Mutational analysis of a minibinder against a GspE N-terminal domain protein

The target was a bacterial type II secretion system protein GspE N-terminal domain-containing protein, possibly a single domain of it.

Target sequence: MTIRRILKSQLGELLIEQGLVDQSQLDNALKIQKEKGGLIGEILVELGYAKEEDIAQALTAQYGFPYLPLSNYEINPDIISIVPARVARQYMFVPIDKIGNNLTIVMSNPLNVQAIEDVELLSGCNVQTFVSTSSDIKRVIEKYYKDKD

Starting binder sequence: GEEREKRLLKILIKYEEKNKELRERLHSGEITLEEYWKLFKKAEEKYAKKISIRDQIRLYAKYFHQ

The target site comprised a helical stretch (E53 to Q62), a loop (G64 to Y73) and a strand face including I96, D97, T104, Q128 and F130. Binder helices 1 and 2 lay against the helical stretch and loop, while helix 3 spanned the loop and strands. All structures and outcomes reflect computational prediction, not laboratory measurement. Each variant was made from, and compared with, the best design so far, the incumbent. Mutated positions belong to the binder.

1. Under Y60->T, predicted binding was worse. The helix 3 tyrosine had packed against target P66 and F130, with its backbone hydrogen-bonded to Q128. The variant could not be placed reliably, perhaps because threonine is too short to replace the ring.

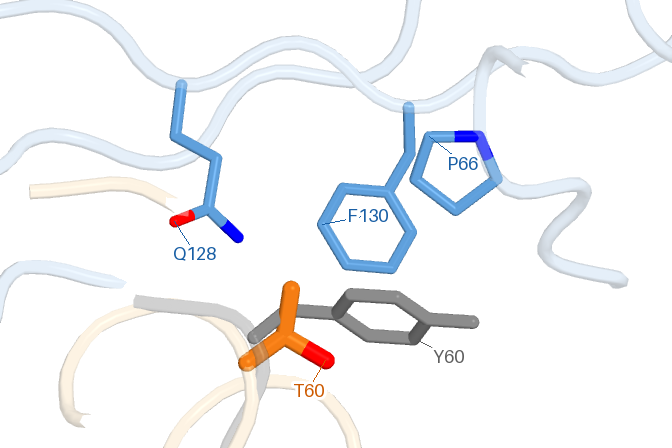
Y60->T near target P66, Q128 and F130, with the old side chain in gray, the new in orange and target residues in blue. The close-ups each come from a single predicted structure, whose polar contacts are dashed; some don't hold up in repeat predictions, and the text doesn't count them.

2. In the L26->I variant, the modelled hold on the target was essentially unchanged. This helix 1 leucine had only grazed target Q18 and A61. Isoleucine packed against target A61, and binder L33 picked up target Q57, but these additions brought no evident benefit. The starting design remained the incumbent.

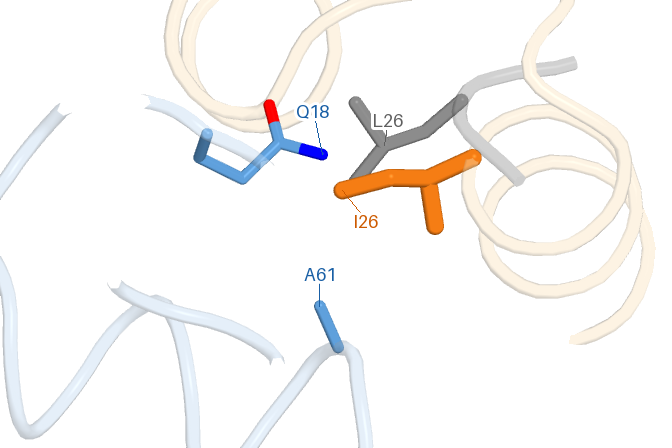
L26->I beside target Q18 and A61.

3. Y60->N was expected to weaken binding. As with threonine, no dependable binding geometry emerged. Both replacements were small and polar, suggesting that target P66 and F130 favor a broad, largely nonpolar partner.

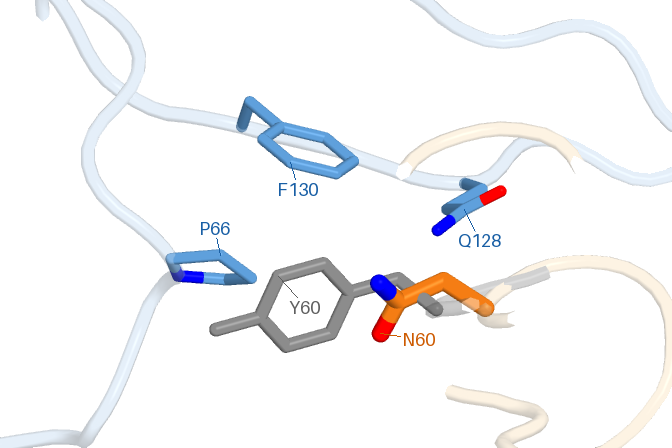
Y60->N beside target P66, Q128 and F130.

4. Under F40->L + Q66->R, computed binding was worse. F40 in helix 2 had rested on target T60 and Y67, whereas the binder's terminal Q66 had no consistent partner. The variant's placement was uncertain. Loss of aromatic packing was a plausible cause, but the mutations were not separated.

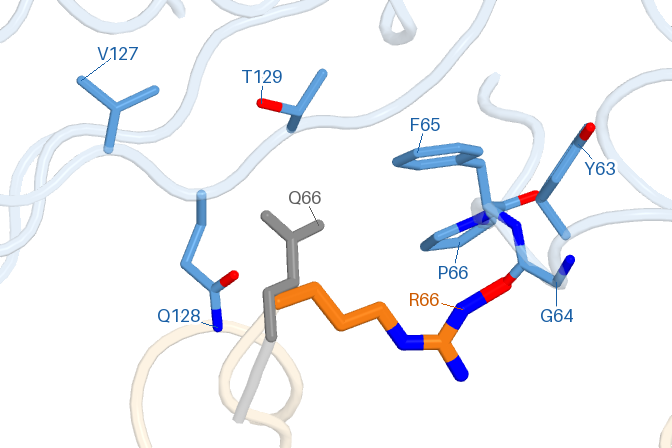
Q66->R near target residues Y63 to P66 and V127 to T129.

5. In the F40->R variant, the predicted hold was about the same, although the lack of a reliable pose left this in doubt. Arginine's long chain and flat tip might partly replace the ring against target T60 and Y67, but no contacts could be assigned to support this. The mutation was not retained.

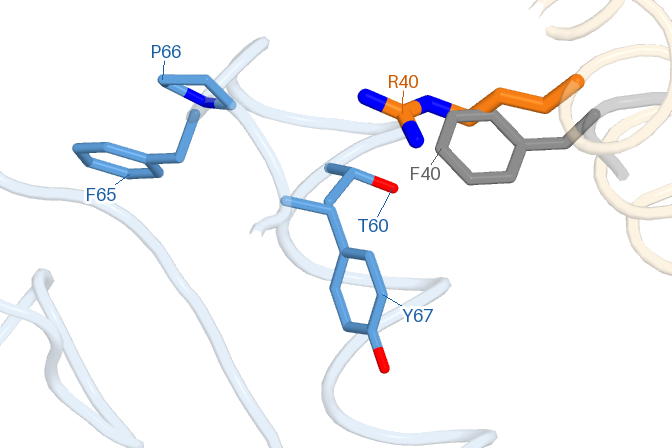
F40->R beside target T60, F65, P66 and Y67.

6. A61->S was expected to leave binding roughly as it was. This helix 3 position kept its backbone hydrogen bond to target Q128 and added one to N102, while the backbone of binder F64 also bonded to Q128. Such bonds may merely replace bonds to water. The incumbent stood.

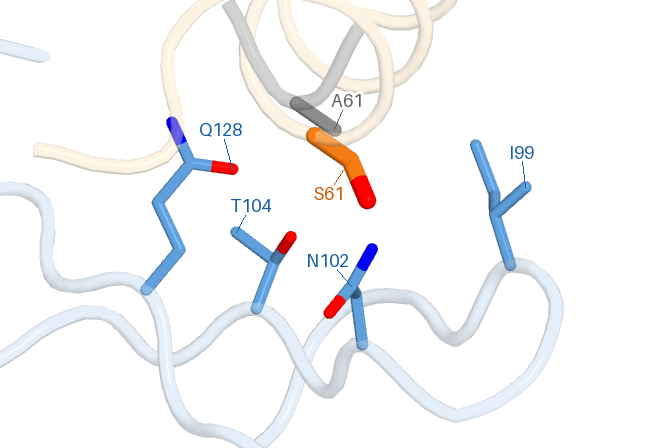
A61->S among target I99, N102, T104 and Q128.

7. Under E44->M, predicted binding was far better. The helix 2 glutamate had scarcely reached target Y67 and P69, whereas methionine packed against Y67. A flexible nonpolar chain probably suited this ring better than a charge did. Along the same helix, L33 gained contact with target Q57, Y36 hydrogen-bonded to the backbone of target T60, and W37 to target E53. This variant became the incumbent.

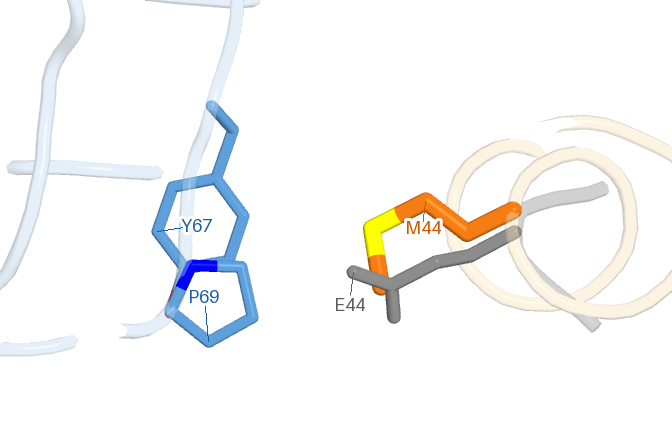
E44->M beside target Y67 and P69.

8. In the L33->S variant, the modelled hold was stronger. Leucine, early in helix 2, had contacted target Q18, L20 and Q57. Serine gave up that packing, and its backbone formed a hydrogen bond to Q57. Binder Y36 also settled against target Q57 while losing its bond to target T60. A smaller side chain may have let the helix seat more comfortably. The mutation was carried forward.

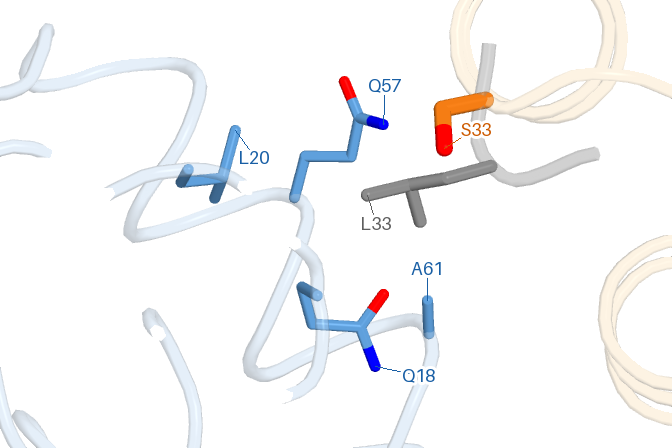
L33->S near target Q18, L20, Q57 and A61.

9. S33->A + R54->N was expected to leave binding about level. Alanine lost the backbone bond and only brushed target Q57. In helix 3, arginine's salt bridge to target D97 and packing on I99 gave way to asparagine packing against and hydrogen-bonding to Y73. Binder M44 also reached target P69. Gains may have offset losses, and neither mutation was kept.

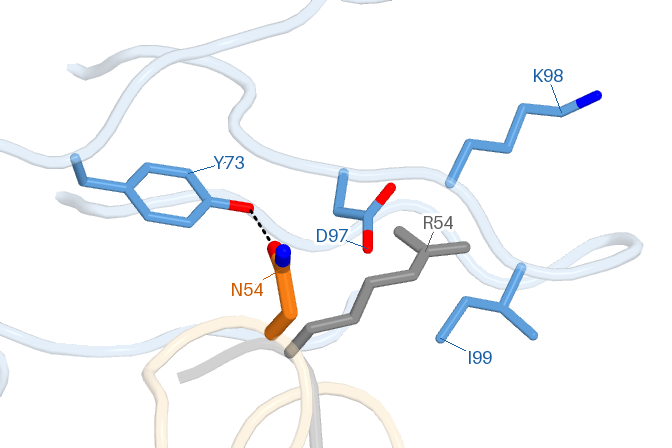
R54->N near target Y73, D97, K98 and I99.

10. Under F40->Y + I57->S, computed binding was better. Tyrosine preserved the packing on target T60 and Y67 and added a hydrogen bond to the Y67 backbone. In helix 3, serine lost isoleucine's contact with target I96 but stayed against D97 and T104, hydrogen-bonding to T104 and, through its backbone, to Q128. Binder M44 extended to target P69. Both hydroxyls thus appeared to find partners, though neither mutation could be credited alone. The pair entered the incumbent.

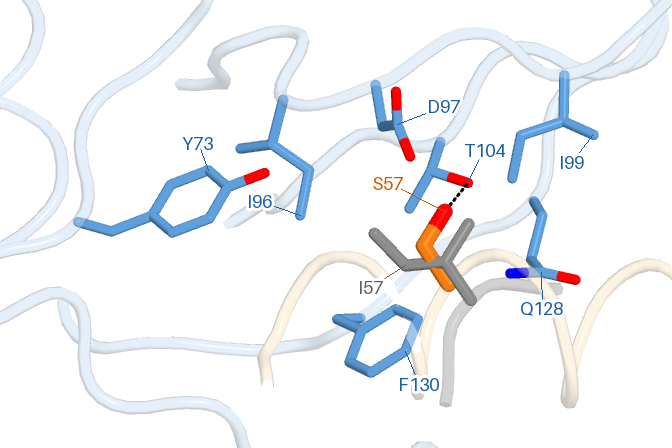
I57->S on the target face that includes I96, D97, T104 and Q128.

11. In the K41->Y + I53->Q variant, the predicted hold was much weaker. K41 in helix 2 had formed a salt bridge with target E53, and I53 in helix 3 had packed against target L68 and Y73. The variant had no well-defined pose. Removing the charge pair, placing an amide on a hydrophobic patch, or both could have been responsible.

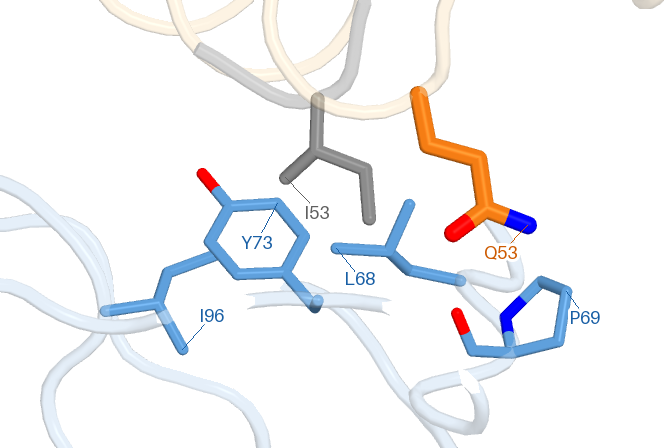
I53->Q near target L68, P69, Y73 and I96.

12. R23->E + Y40->V was expected to weaken binding sharply. R23 in helix 1 had lain against target A61 and G64, while Y40 had supplied both packing and a hydrogen bond at the target loop. The complex could not be modelled with confidence. Valine lacks tyrosine's reach and hydroxyl, but its effect could not be distinguished from that of the charge reversal.

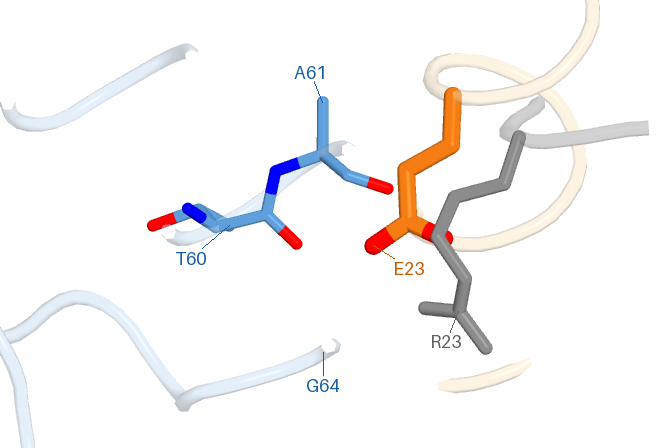
R23->E beside target T60, A61 and G64.

13. Under Y40->L + Q66->R, predicted binding was far worse. Leucine lost target Y67 and barely reached target T60, which binder W37 also ceased to contact. Binder Q66, by now hydrogen-bonded to the backbone of target T129, became an arginine that bonded to the G64 backbone and packed on target P66. Binder R23 gained bonds to the backbone of target A61 and Q62. These additions apparently did not offset the losses. The result echoed variant 4, again without isolating either mutation.

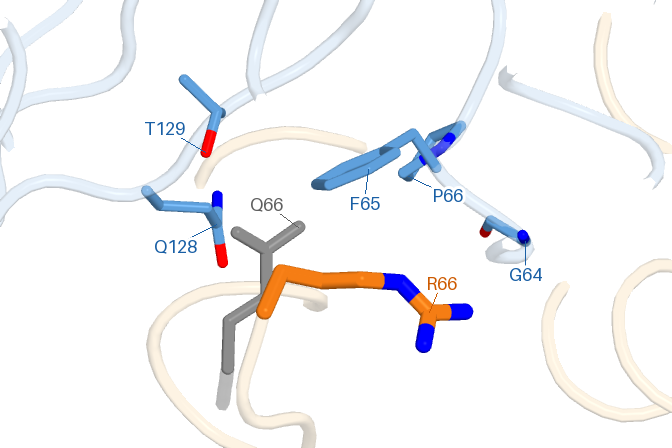
Q66->R near target G64, F65, P66, Q128 and T129.

14. In the I53->A variant, the modelled hold was much weaker. Alanine kept contact with target Y73 but lost L68. Contacts changed along helix 3: binder S57 lost target T104, and binder A61 lost its backbone bond to Q128. New contacts from binder R54, S57 and R58 to target E74, F130 and D97, respectively, did not compensate. Consistent with variant 11, isoleucine's nonpolar bulk seemed to anchor this helix.

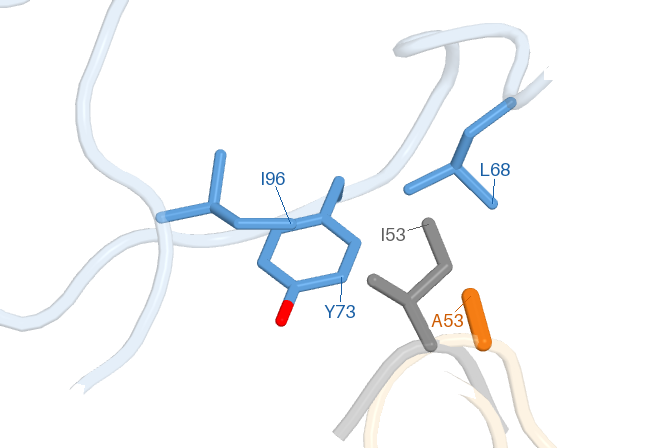
I53->A beside target L68, Y73 and I96.

15. Y36->K was expected to weaken binding greatly. The helix 2 tyrosine had covered target Q57 and A61, and with lysine the binder's position became uncertain. A flexible, charged chain was probably a poor substitute for a flat ring on this uncharged patch.

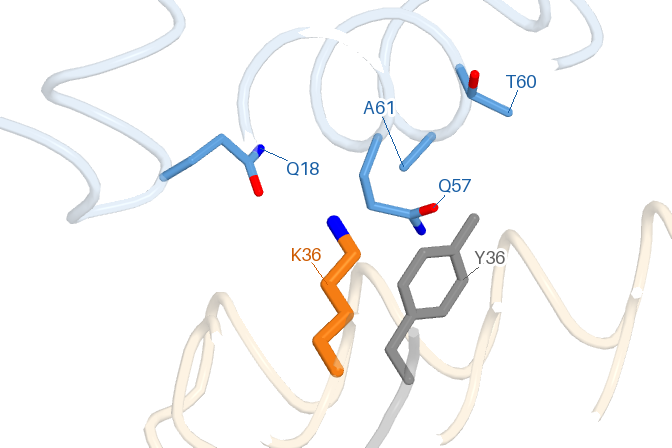
Y36->K near target Q18, Q57, T60 and A61.

16. Under W37->Y, computed binding was far worse. The helix 2 tryptophan had spanned target E53, Q57, T60 and Y67 and hydrogen-bonded to E53. No trustworthy pose was obtained with tyrosine. Aromatic character alone appeared insufficient, and the indole's size and NH placement probably mattered.

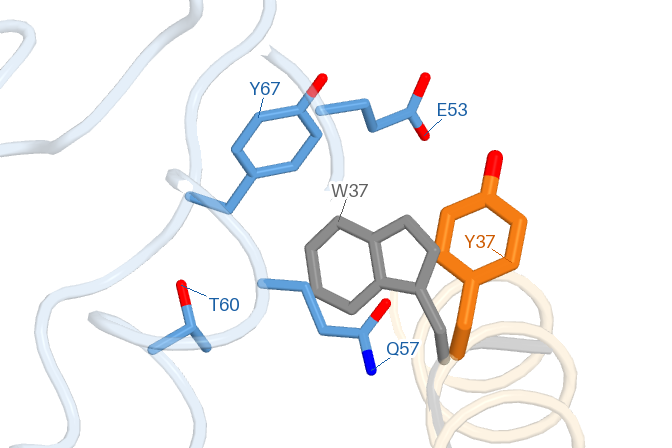
W37->Y, laid onto the earlier design's pose, with target E53, Q57, T60 and Y67.

The best design was variant 10, carrying L33->S + F40->Y + E44->M + I57->S. It was predicted to bind far better than the starting design, with a confidently modelled interface.

Final binder sequence: GEEREKRLLKILIKYEEKNKELRERLHSGEITSEEYWKLYKKAMEKYAKKISIRDQSRLYAKYFHQ

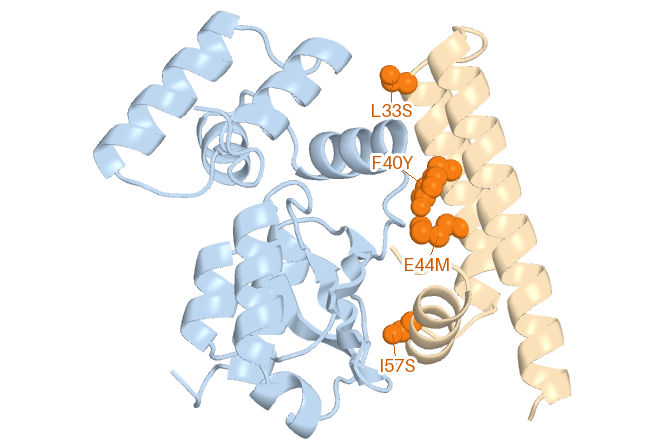
The final complex, with the target in pale blue, the binder in pale orange and side chains that differ from the start as orange spheres.

Overall, the predictions favored large side chains along binder helix 2: tyrosine at 36 over target Q57 and A61, tryptophan at 37 reaching from target E53 to Y67, and methionine at 44 against target Y67 and P69. Binder position 33 did better with a small serine. In helix 3, they favored a bulky nonpolar residue at 53 against target L68 and Y73, and the ring at 60 against target P66 and F130. Tyrosine at binder 40 and serine at 57, hydrogen-bonded to the target's Y67 backbone and T104, were favored as a pair. Binder R23 and K41 were prudent to keep, although neither was tested alone.

The predictions argued against a charge at binder 44 like the original glutamate, lysine at 36, a smaller ring at 37, alanine at 53 and small polar residues at 60. Leucine and valine at 40 were also suspect, with the caveat that both were tested only alongside other mutations. Extra hydrogen bonds did not by themselves ensure better predicted binding, and they did not rescue variants that lost this central packing.